# Side-chain replacements in a minibinder against ribosomal silencing factor RsfS

The target was ribosomal silencing factor RsfS from Candidatus Bipolaricaulota.

Target sequence: MSGPERALLDRAAALLAAKKGARLTVVDVGASSIPTSYFLIASGENPVHVRALGNELLAKMPLAPRRVEGMREGRWALLDYGDFVVHLFHDEVRAFYDIEGIWPQTQVTPWTGLHTSPPSV

Starting binder sequence: SRRELRLAVALGAMSILVEAVREVPVDVAEYLDVLLAALREVRRRGLTDPEEVAEFVAEALEEFVEEAKREYRRRRRRGGGRRR

Computed backbone of the complex, before any changes:
Amino acid sequence: MSGPERALLDRAAALLAAKKGARLTVVDVGASSIPTSYFLIASGENPVHVRALGNELLAKMPLAPRRVEGMREGRWALLDYGDFVVHLFHDEVRAFYDIEGIWPQTQVTPWTGLHTSPPSV
Amino acid sequence: SRRELRLAVALGAMSILVEAVREVPVDVAEYLDVLLAALREVRRRGLTDPEEVAEFVAEALEEFVEEAKREYRRRRRRGGGRRR
């Protein structure tokens, strides 16, 4: 429904992509019982990179998240913007879950901006 | 399928965490450790039914969250007794 919530998510995703966040993914959770519409998921190469991604959002998003957790450890950071929640994973953690390989195509979408590279074969 | 199984677990874990952090401080590193331990136990037991696995993992995470809530409420009610 809401264009403003998606527009804010897209701004966050663009900031993460510019800071070299990997495998940006949008999950539609609007049918769930939690009061949020989307998860935005990105990966950092190490804990320092995860923190840099989170700090980029804190510095440049037009509003502050309601909650921030996990930034210090940099393994799984959560920034709660209300209508969407950002999850930043260290690559090692994300690979353990194989998150990219388990998301169904109908609920989960790679965030591509305007131009995306095709997958390597 | 294995893919559907991991999706249910991942969405559940993220959703439980979001709900929890909106109520009380949650140590995400400890939460992650509980999740990983639950997944190892699923593998050790050979559980493959998506609903059963999702329930098993969700129960472990919810138990951790409920204990975190009880500890937070106990400390605030009694002033914690331990401060920096």
């Amino acid at each position: 429904m809401s264009g403003p919530e998606r527009a804010l998510l897209d701004r966050a995703a663009a900031l993460l992509a510019a800071k070299k966040g990997a495998r940006l993914t949008v999950v539609d959770v609007g049918a769930s019982s939690i009061p949020t519409s989307y998860f935005l998921i990105a990966s950092g190469e190490n804990p320092v990179h995860v923190r840099a991604l989170g700090n980029e959002l804190l510095a440049k998003m037009p509003l502050a998240p309601r909650r921030v957790e996990g930034m210090r450890e940099g393994r799984w950071a959560l920034l709660d913007y209300g209508d969407f929640v950002v999850h930043l994973f260290h690559d090692e953690v994300r690979a353990f879950y194989d998150i990219e390989g388990i998301w169904p195509q109908t609920q989960v979408t790679p965030w591509t901006g305007l131009h995306t590279s095709p997958p390597s074969v | 399928s294995r893919r559907e199984l991991r999706l249910a677990v991942a969405l559940g874990a993220m959703s439980i965490l979001v709900e929890a952090v909106r109520e009380v401080p949650v140590d995400v590193a400890e939460y992650l450790d509980v999740l990983l331990a639950a997944l190892r136990e699923v593998r050790r037991r050979g559980l493959t039914d998506p609903e059963e696995v999702a329930e098993f993992v969700a129960e472990a995470l919810e138990e951790f969250v409920e204990e975190a809530k009880r500890e937070y409420r106990r400390r605030r009610r009694r002033g914690g007794g331990r401060r920096r």

All structures and binding outcomes described here were predicted computationally, and none was measured.

(1) The first variant was R22V+L32F. Binder Arg22 had formed a salt bridge with target Asp80 and hydrogen bonds to the Pro35 and Gly82 backbone, while Leu32 lay against target Arg75, Trp76 and Val93. Relative to the parent sequence, the replacements made the predicted interaction much weaker. No reliable pose emerged, plausibly because valine cannot supply arginine's polar contacts. The parent sequence was kept, as it was whenever a variant fell short.

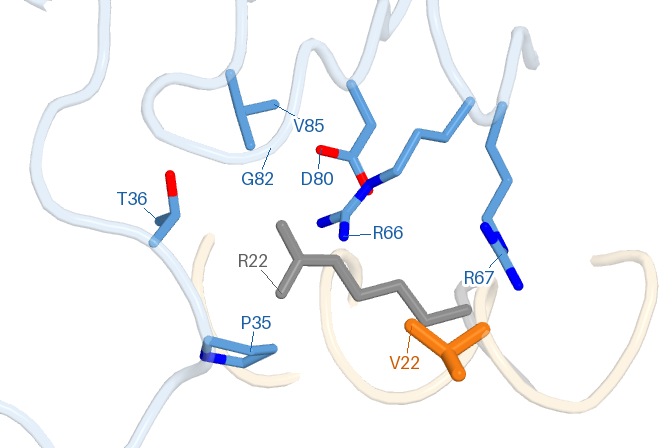
R22V near target Pro35, Asp80 and Gly82, with the old side chain gray, the new one orange and target residues blue. Throughout, dashed lines are the polar contacts of just the one model drawn; the text counts only contacts that most of the models share.

(2) R6I+V18W altered the binder's first helix, where Arg6 had paired with target Asp98 and touched Ile102, and Val18 had met target Phe39 and Val85. The model estimated that binding was greatly diminished. Ile6 touched target Tyr97 and Ile102. Trp18 hydrogen-bonded to target Asp80, but binder Arg22 lost its bonds to the Pro35 and Gly82 backbone, suggesting that the indole crowded it.

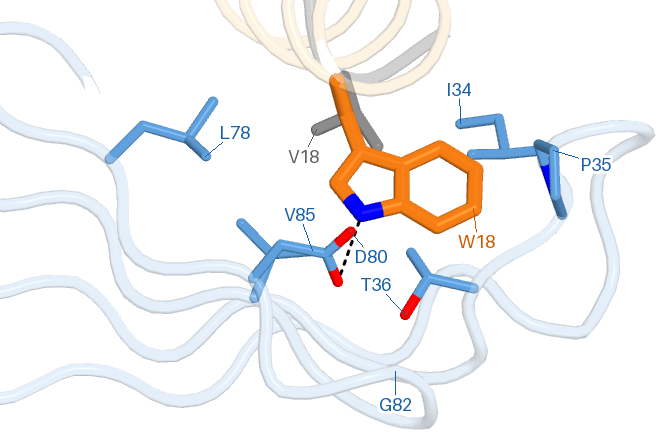
V18W beside target Ile34, Asp80 and Val85.

(3) L7R+L36A replaced Leu7, which had contacted target Ile102, Trp103 and Pro104, and Leu36, which had contacted target Phe96. The prediction flagged an affinity gain, and this variant became the parent sequence. Arg7 formed a salt bridge with target Asp98 and a hydrogen bond to the Gly101 backbone while still touching Ile102, whereas Ala36 only grazed target Tyr97. Binder Arg3, Arg6 and Ala10 gained contacts with target Asp98, Phe96 and Ile102, respectively. Arginine's long stem and charged tip probably suited this mixed nonpolar and acidic patch, although neither replacement was tested alone.

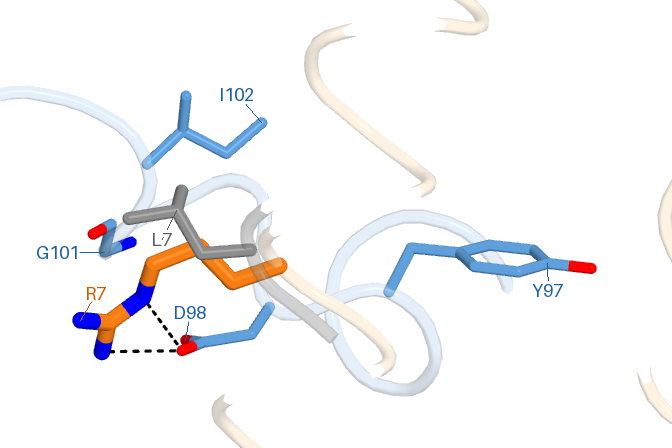
L7R near target Asp98, Gly101 and Ile102, with the old binder laid onto the new pose.

(4) L32E+L39I altered the second helix, where Leu32 had rested on target Arg75 and Trp76, and Leu39 on target Tyr97. Introducing the pair brought a decline in predicted binding. Ile39 kept its contact, while Glu32 paired with Arg75 but left Trp76. The new salt bridge apparently did not repay the lost nonpolar packing.

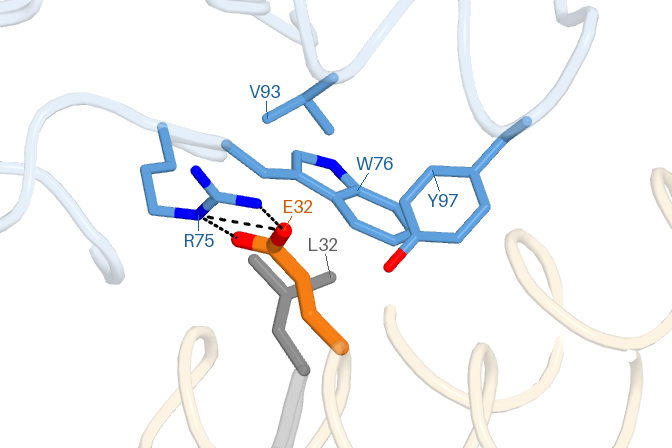
L32E beside target Arg75 and Trp76.

(5) L17K+L39F replaced Leu17, which had covered target Trp76 and Leu78, and Leu39, the neighbor of target Tyr97. With these changes, binding was expected to be far poorer. The binder could not be placed with confidence, perhaps because burying a lysine charge on that hydrophobic surface was costly.

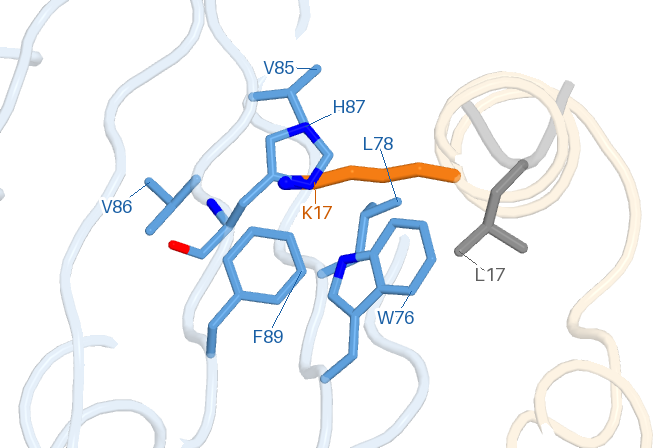
L17K near target Trp76 and Leu78, with the variant laid onto the earlier design's pose.

(6) Before R6W+L11W, Arg6 had touched target Phe96 and Tyr97, and Leu11 target Ile102 and Trp103. The variant's modelled binding greatly underperformed that of the parent sequence. Trp6 made only glancing contact, Trp11 retained Trp103 alone, and binder Arg7 lost its polar links to target Asp98 and Gly101. The bulky rings may have unseated this end of the helix.

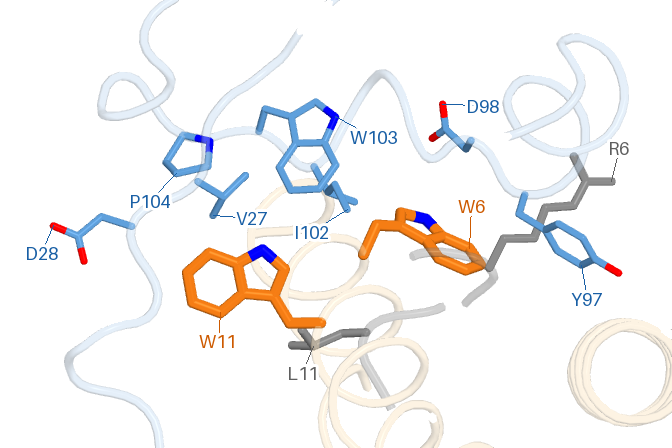
R6W+L11W near target Asp98, Ile102 and Trp103.

(7) L11S+A29V replaced Leu11, set against target Ile102 and Trp103, and Ala29, set against target Glu73. Compared with the parent sequence, the computed interaction was much weaker. Val29 still met Glu73, but Ser11 scarcely reached either of leucine's partners. Lost hydrophobic cover was the likely cause, though a cost from valine could not be excluded.

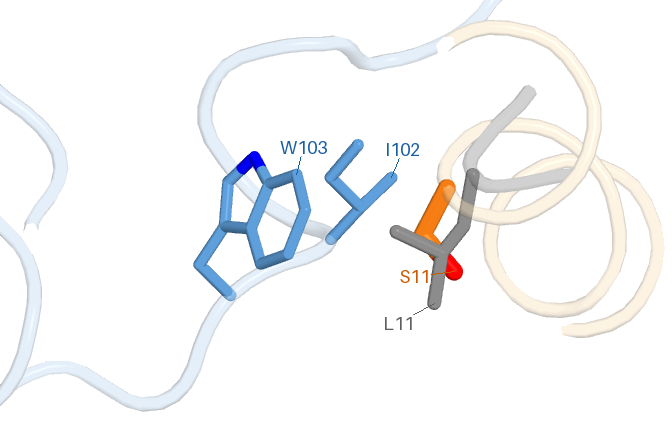
L11S beside target Ile102 and Trp103.

(8) E19V+A36F changed Glu19, which had rested on target Pro35, and Ala36, which had brushed target Tyr97. By the model's estimate, binding diminished. Phe36 reached target Phe96, but Val19 largely withdrew from Pro35, and binder Arg3 and Arg7 lost their packing and salt bridge, respectively, with target Asp98. Those losses seemed to outweigh the added aromatic contact.

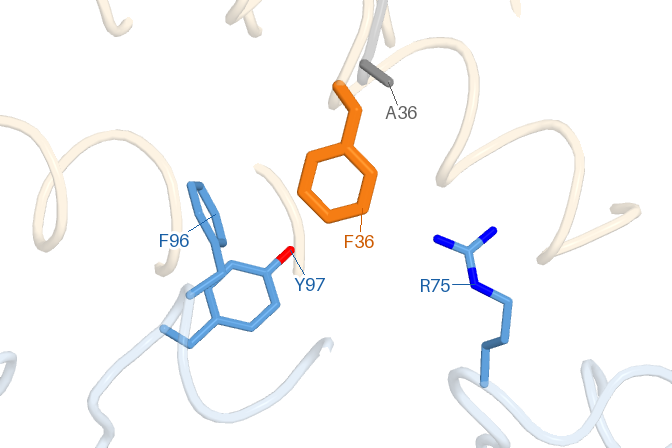
A36F near target Phe96 and Tyr97.

(9) A13L+V18F enlarged Ala13, in faint contact with target Trp76, and Val18, nestled among target Ile34, Phe39 and Val85. The pair was flagged for a large predicted loss of affinity. No dependable complex resulted. As with the earlier tryptophan, a ring at position 18 may have exceeded the available space.

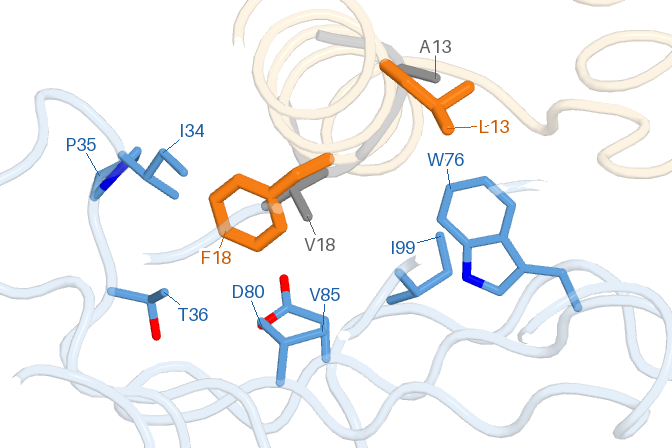
A13L+V18F near target Ile34, Trp76 and Val85.

(10) V28Y+L32Q replaced Val28, which had lain on target Glu69, Gly70 and Trp76, and Leu32, on target Arg75 and Trp76. Introducing them produced a steep decline in modelled binding. The pose was too uncertain to interpret, but both replacements removed aliphatic side chains from around Trp76, which offered a possible explanation.

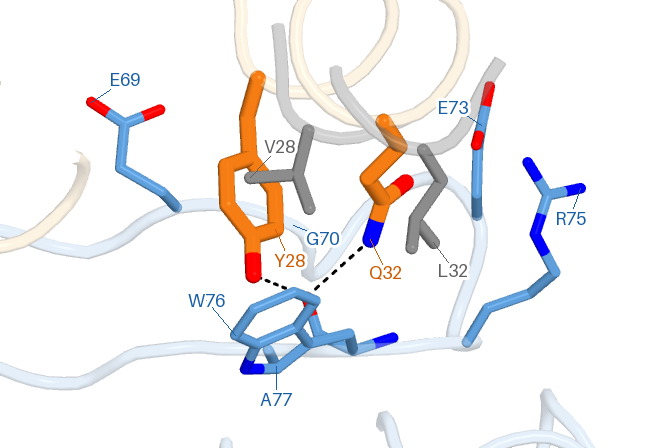
V28Y+L32Q near target Glu69, Gly70, Arg75 and Trp76.

(11) Before V21T+L39K, Val21 had contacted target Glu69 and Leu78 and made a backbone hydrogen bond to Arg67, while Leu39 touched target Tyr97. With both made, binding was predicted to be much poorer. Thr21 kept the backbone bond but lost Leu78. Lys39 left Tyr97 for a salt bridge with target Asp98, and binder Arg7 lost its own, suggesting competition for that carboxylate.

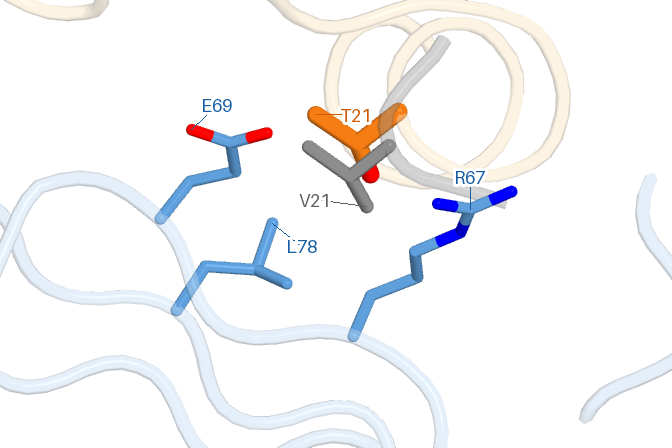
V21T beside target Arg67, Glu69 and Leu78.

(12) M14V+V28F replaced Met14, which had reached among target Phe39, Trp76, His87, Phe89 and Trp103, and Val28, beside target Glu69, Gly70 and Trp76. The variant's predicted binding fell far short of the parent's. It had no trustworthy pose. Valine was possibly too short for the aromatic pocket, or phenylalanine too large for position 28.

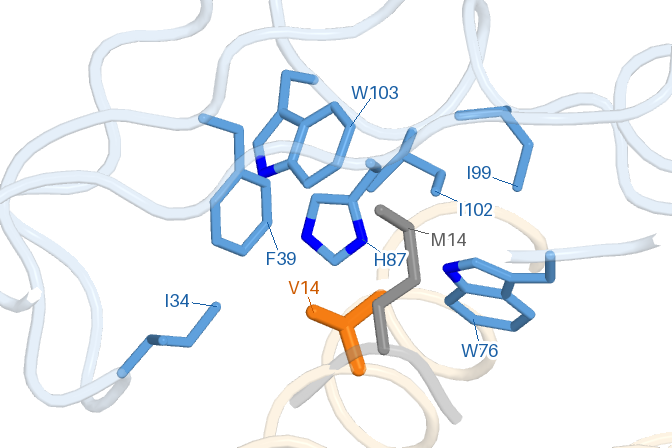
M14V among target Phe39, Trp76, His87 and Trp103.

(13) V26R+A29L changed loop residue Val26, which had made a backbone hydrogen bond to target Glu69, and Ala29, next to target Glu73. Relative to the parent sequence, the modelled interaction became far weaker. No credible placement was found, so contacts could not explain the result.

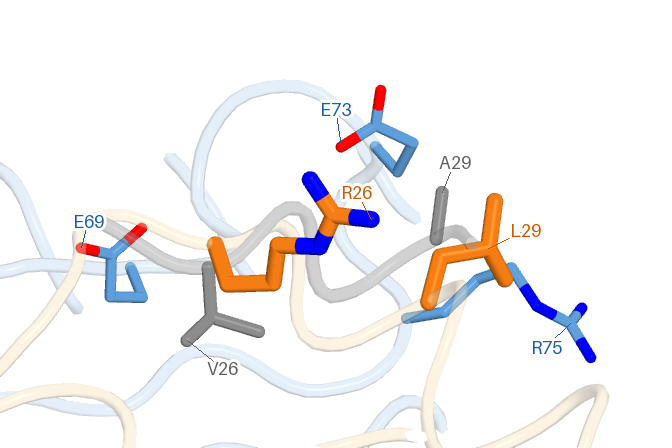
V26R+A29L near target Glu69, Glu73 and Arg75.

(14) V28P+A29S altered the start of the second helix, where Val28 had met target Glu69, Gly70 and Trp76, and Ala29 target Glu73. The model estimated reduced binding. Those contacts persisted, and Ser29 added hydrogen bonds to target Arg75. Farther away, binder Arg3, Arg6 and Leu11 lost contact with target Asp98, Phe96 and Ile102, respectively, perhaps reflecting a shift of the first helix.

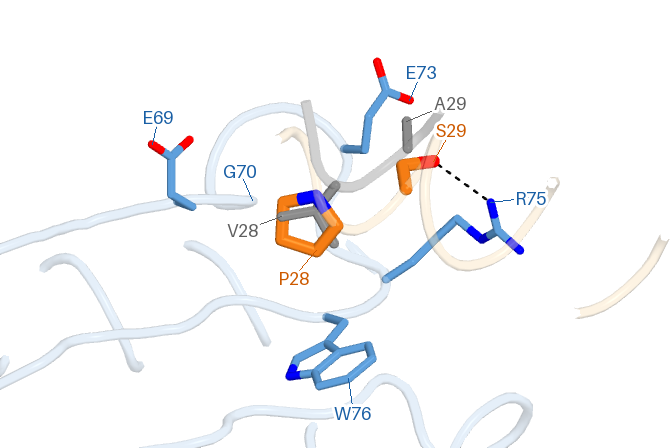
V28P+A29S near target Glu69, Glu73, Arg75 and Trp76.

(15) R7P+L35Q replaced Arg7, which had engaged target Asp98, Gly101 and Ile102, and Leu35, which had touched target Tyr97. The prediction flagged a loss of affinity. Gln35 stayed on Tyr97, and Pro7 met target Ile102 and Pro104 without any of arginine's polar bonds. The missing salt bridge probably contributed, as might proline's tendency to disturb helices.

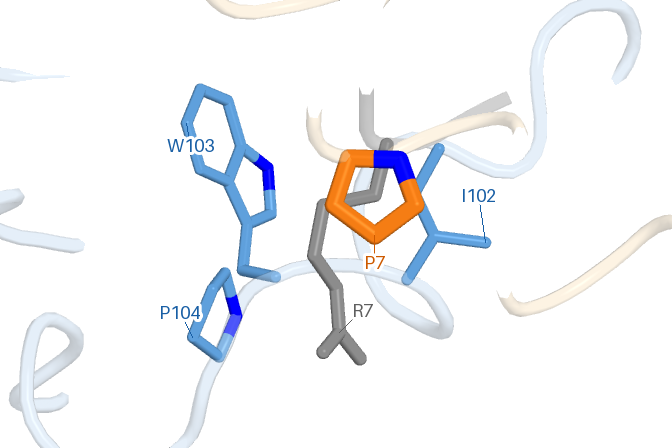
R7P near target Ile102, Trp103 and Pro104, with the old binder laid onto the new pose.

(16) V21D+L32I changed Val21, adjacent to target Arg67, Glu69 and Leu78, and Leu32, adjacent to target Arg75 and Trp76. Introducing these gave a sharp decline in computed binding. Ile32 added contact with target Tyr97, but Asp21 lost Leu78 and sat close to the like-charged Glu69, making repulsion a plausible cause. Binder Arg7 also lost its salt bridge to target Asp98, which Arg6 took over.

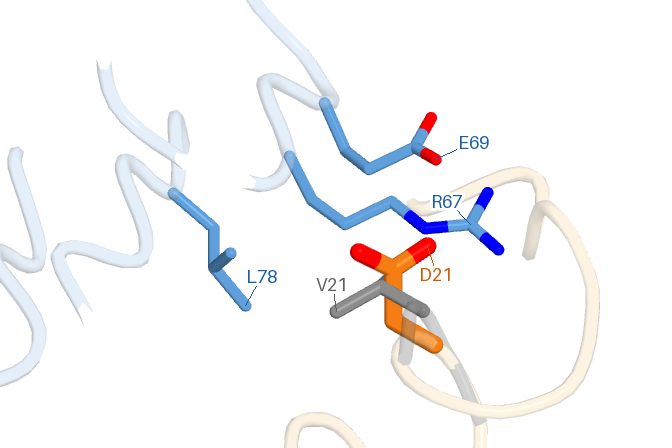
V21D beside target Arg67, Glu69 and Leu78.

(17) R6Y+M14Y replaced Arg6, on target Phe96 and Tyr97, and Met14, in the target's aromatic pocket. Binding was then expected to be much poorer. Tyr14 kept most pocket contacts, exchanging target Trp103 for Ile99, while Tyr6 merely skimmed target Ile102. Binder Arg7 lost its polar bonds, as in the variant containing R6W, hinting that rings at position 6 were disruptive.

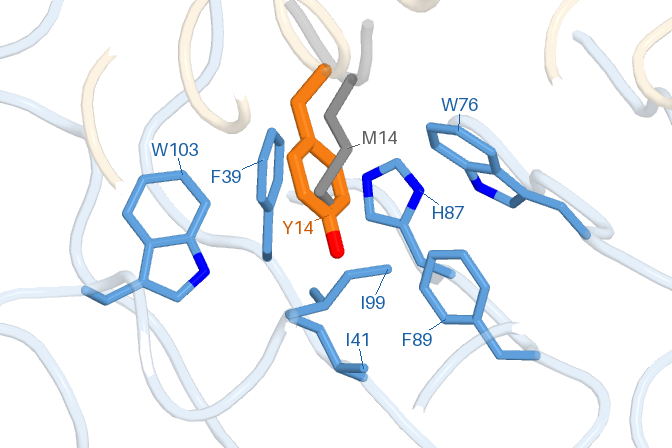
M14Y among target Phe39, Trp76, His87, Phe89 and Ile99.

(18) S15E+A29D replaced Ser15, which had touched target Ile34, and Ala29, which had touched target Glu73. In predicted binding, this variant outperformed the parent sequence and took its place. Glu15 remained on Ile34. Asp29 formed salt bridges with target Arg72 and Arg75 and a backbone hydrogen bond to Arg75, and binder Asp27 also paired with Arg72. This charge matching presumably outweighed the nearby acidic Glu73 and the loss of binder Arg7's bond to target Gly101, although the share due to Glu15 was unknown.

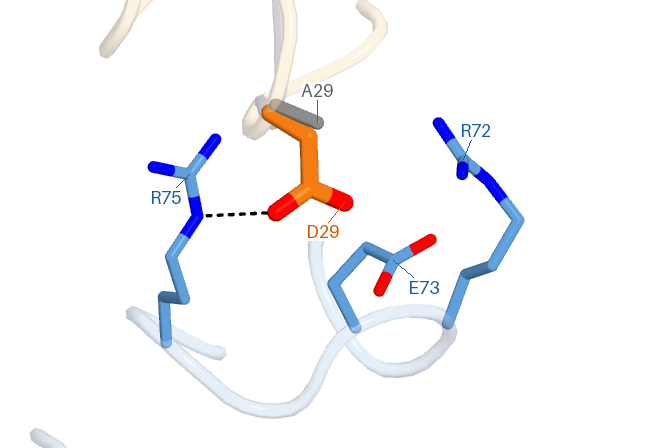
A29D beside target Arg72, Glu73 and Arg75.

(19) R7Y+E15K replaced Arg7, salt-bridged to target Asp98 and touching Gly101 and Ile102, and Glu15, on target Ile34. Against the new parent sequence, the predicted interaction was far weaker. Tyr7 lay on target Ile102, Trp103 and Pro104, as the original leucine had, and Lys15 on target Ser32 and Ile34. Binder Arg3 and Arg6 parted from target Asp98 and Phe96, consistent with Arg7 having helped to seat this end of the helix.

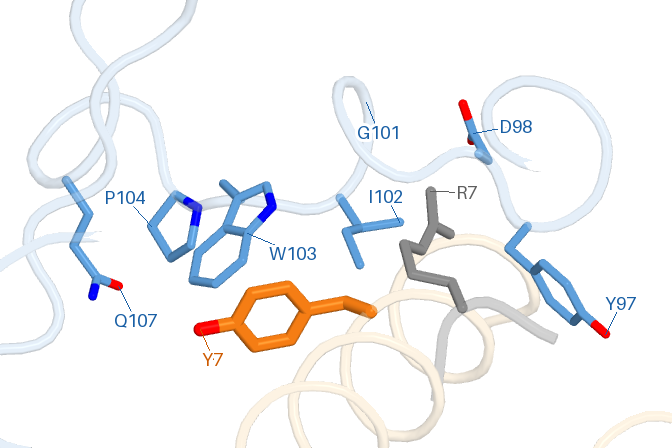
R7Y near target Asp98, Ile102, Trp103 and Pro104.

The best design overall carried L7R+S15E+A29D+L36A. It was predicted to bind better than the starting design, with a confidently modelled interface.

Final binder sequence: SRRELRRAVALGAMEILVEAVREVPVDVDEYLDVLAAALREVRRRGLTDPEEVAEFVAEALEEFVEEAKREYRRRRRRGGGRRR

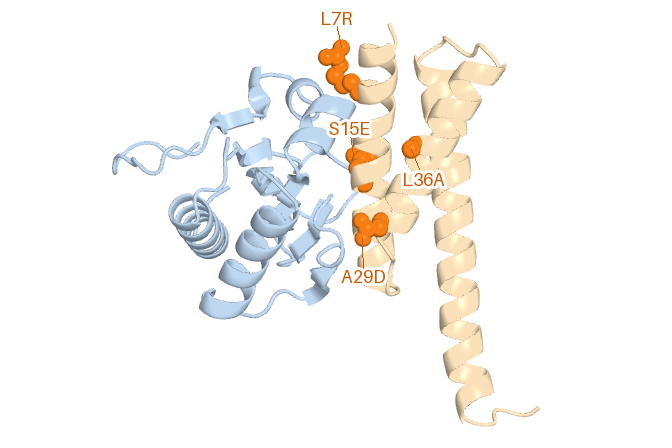
The whole final complex, with the target pale blue, the binder pale orange and side chains that differ from the start as orange spheres.

Because replacements came in pairs, preferences at single positions remained inferences. The predictions favored an aliphatic binder face: Met14 in the target's aromatic pocket, Leu11 on target Ile102 and Trp103, a compact Val18 by target Phe39 and Val85, and Leu17, Val21, Val28 and Leu32 over the patch formed by target Trp76 and Leu78. Around this face they favored complementary charges, with binder Arg7 at target Asp98, binder Arg22 at target Asp80, and binder Asp27, Asp29 and Asp33 facing target Arg72 and Arg75.

They disfavored variants with aromatic rings at binder positions 6, 18 or 28, polar residues at 11, 17, 21 or 32, or the removal of Arg7, Met14 or Arg22. New salt bridges accompanied better predicted binding when the central hydrophobic packing was largely preserved, but not when they came at its expense.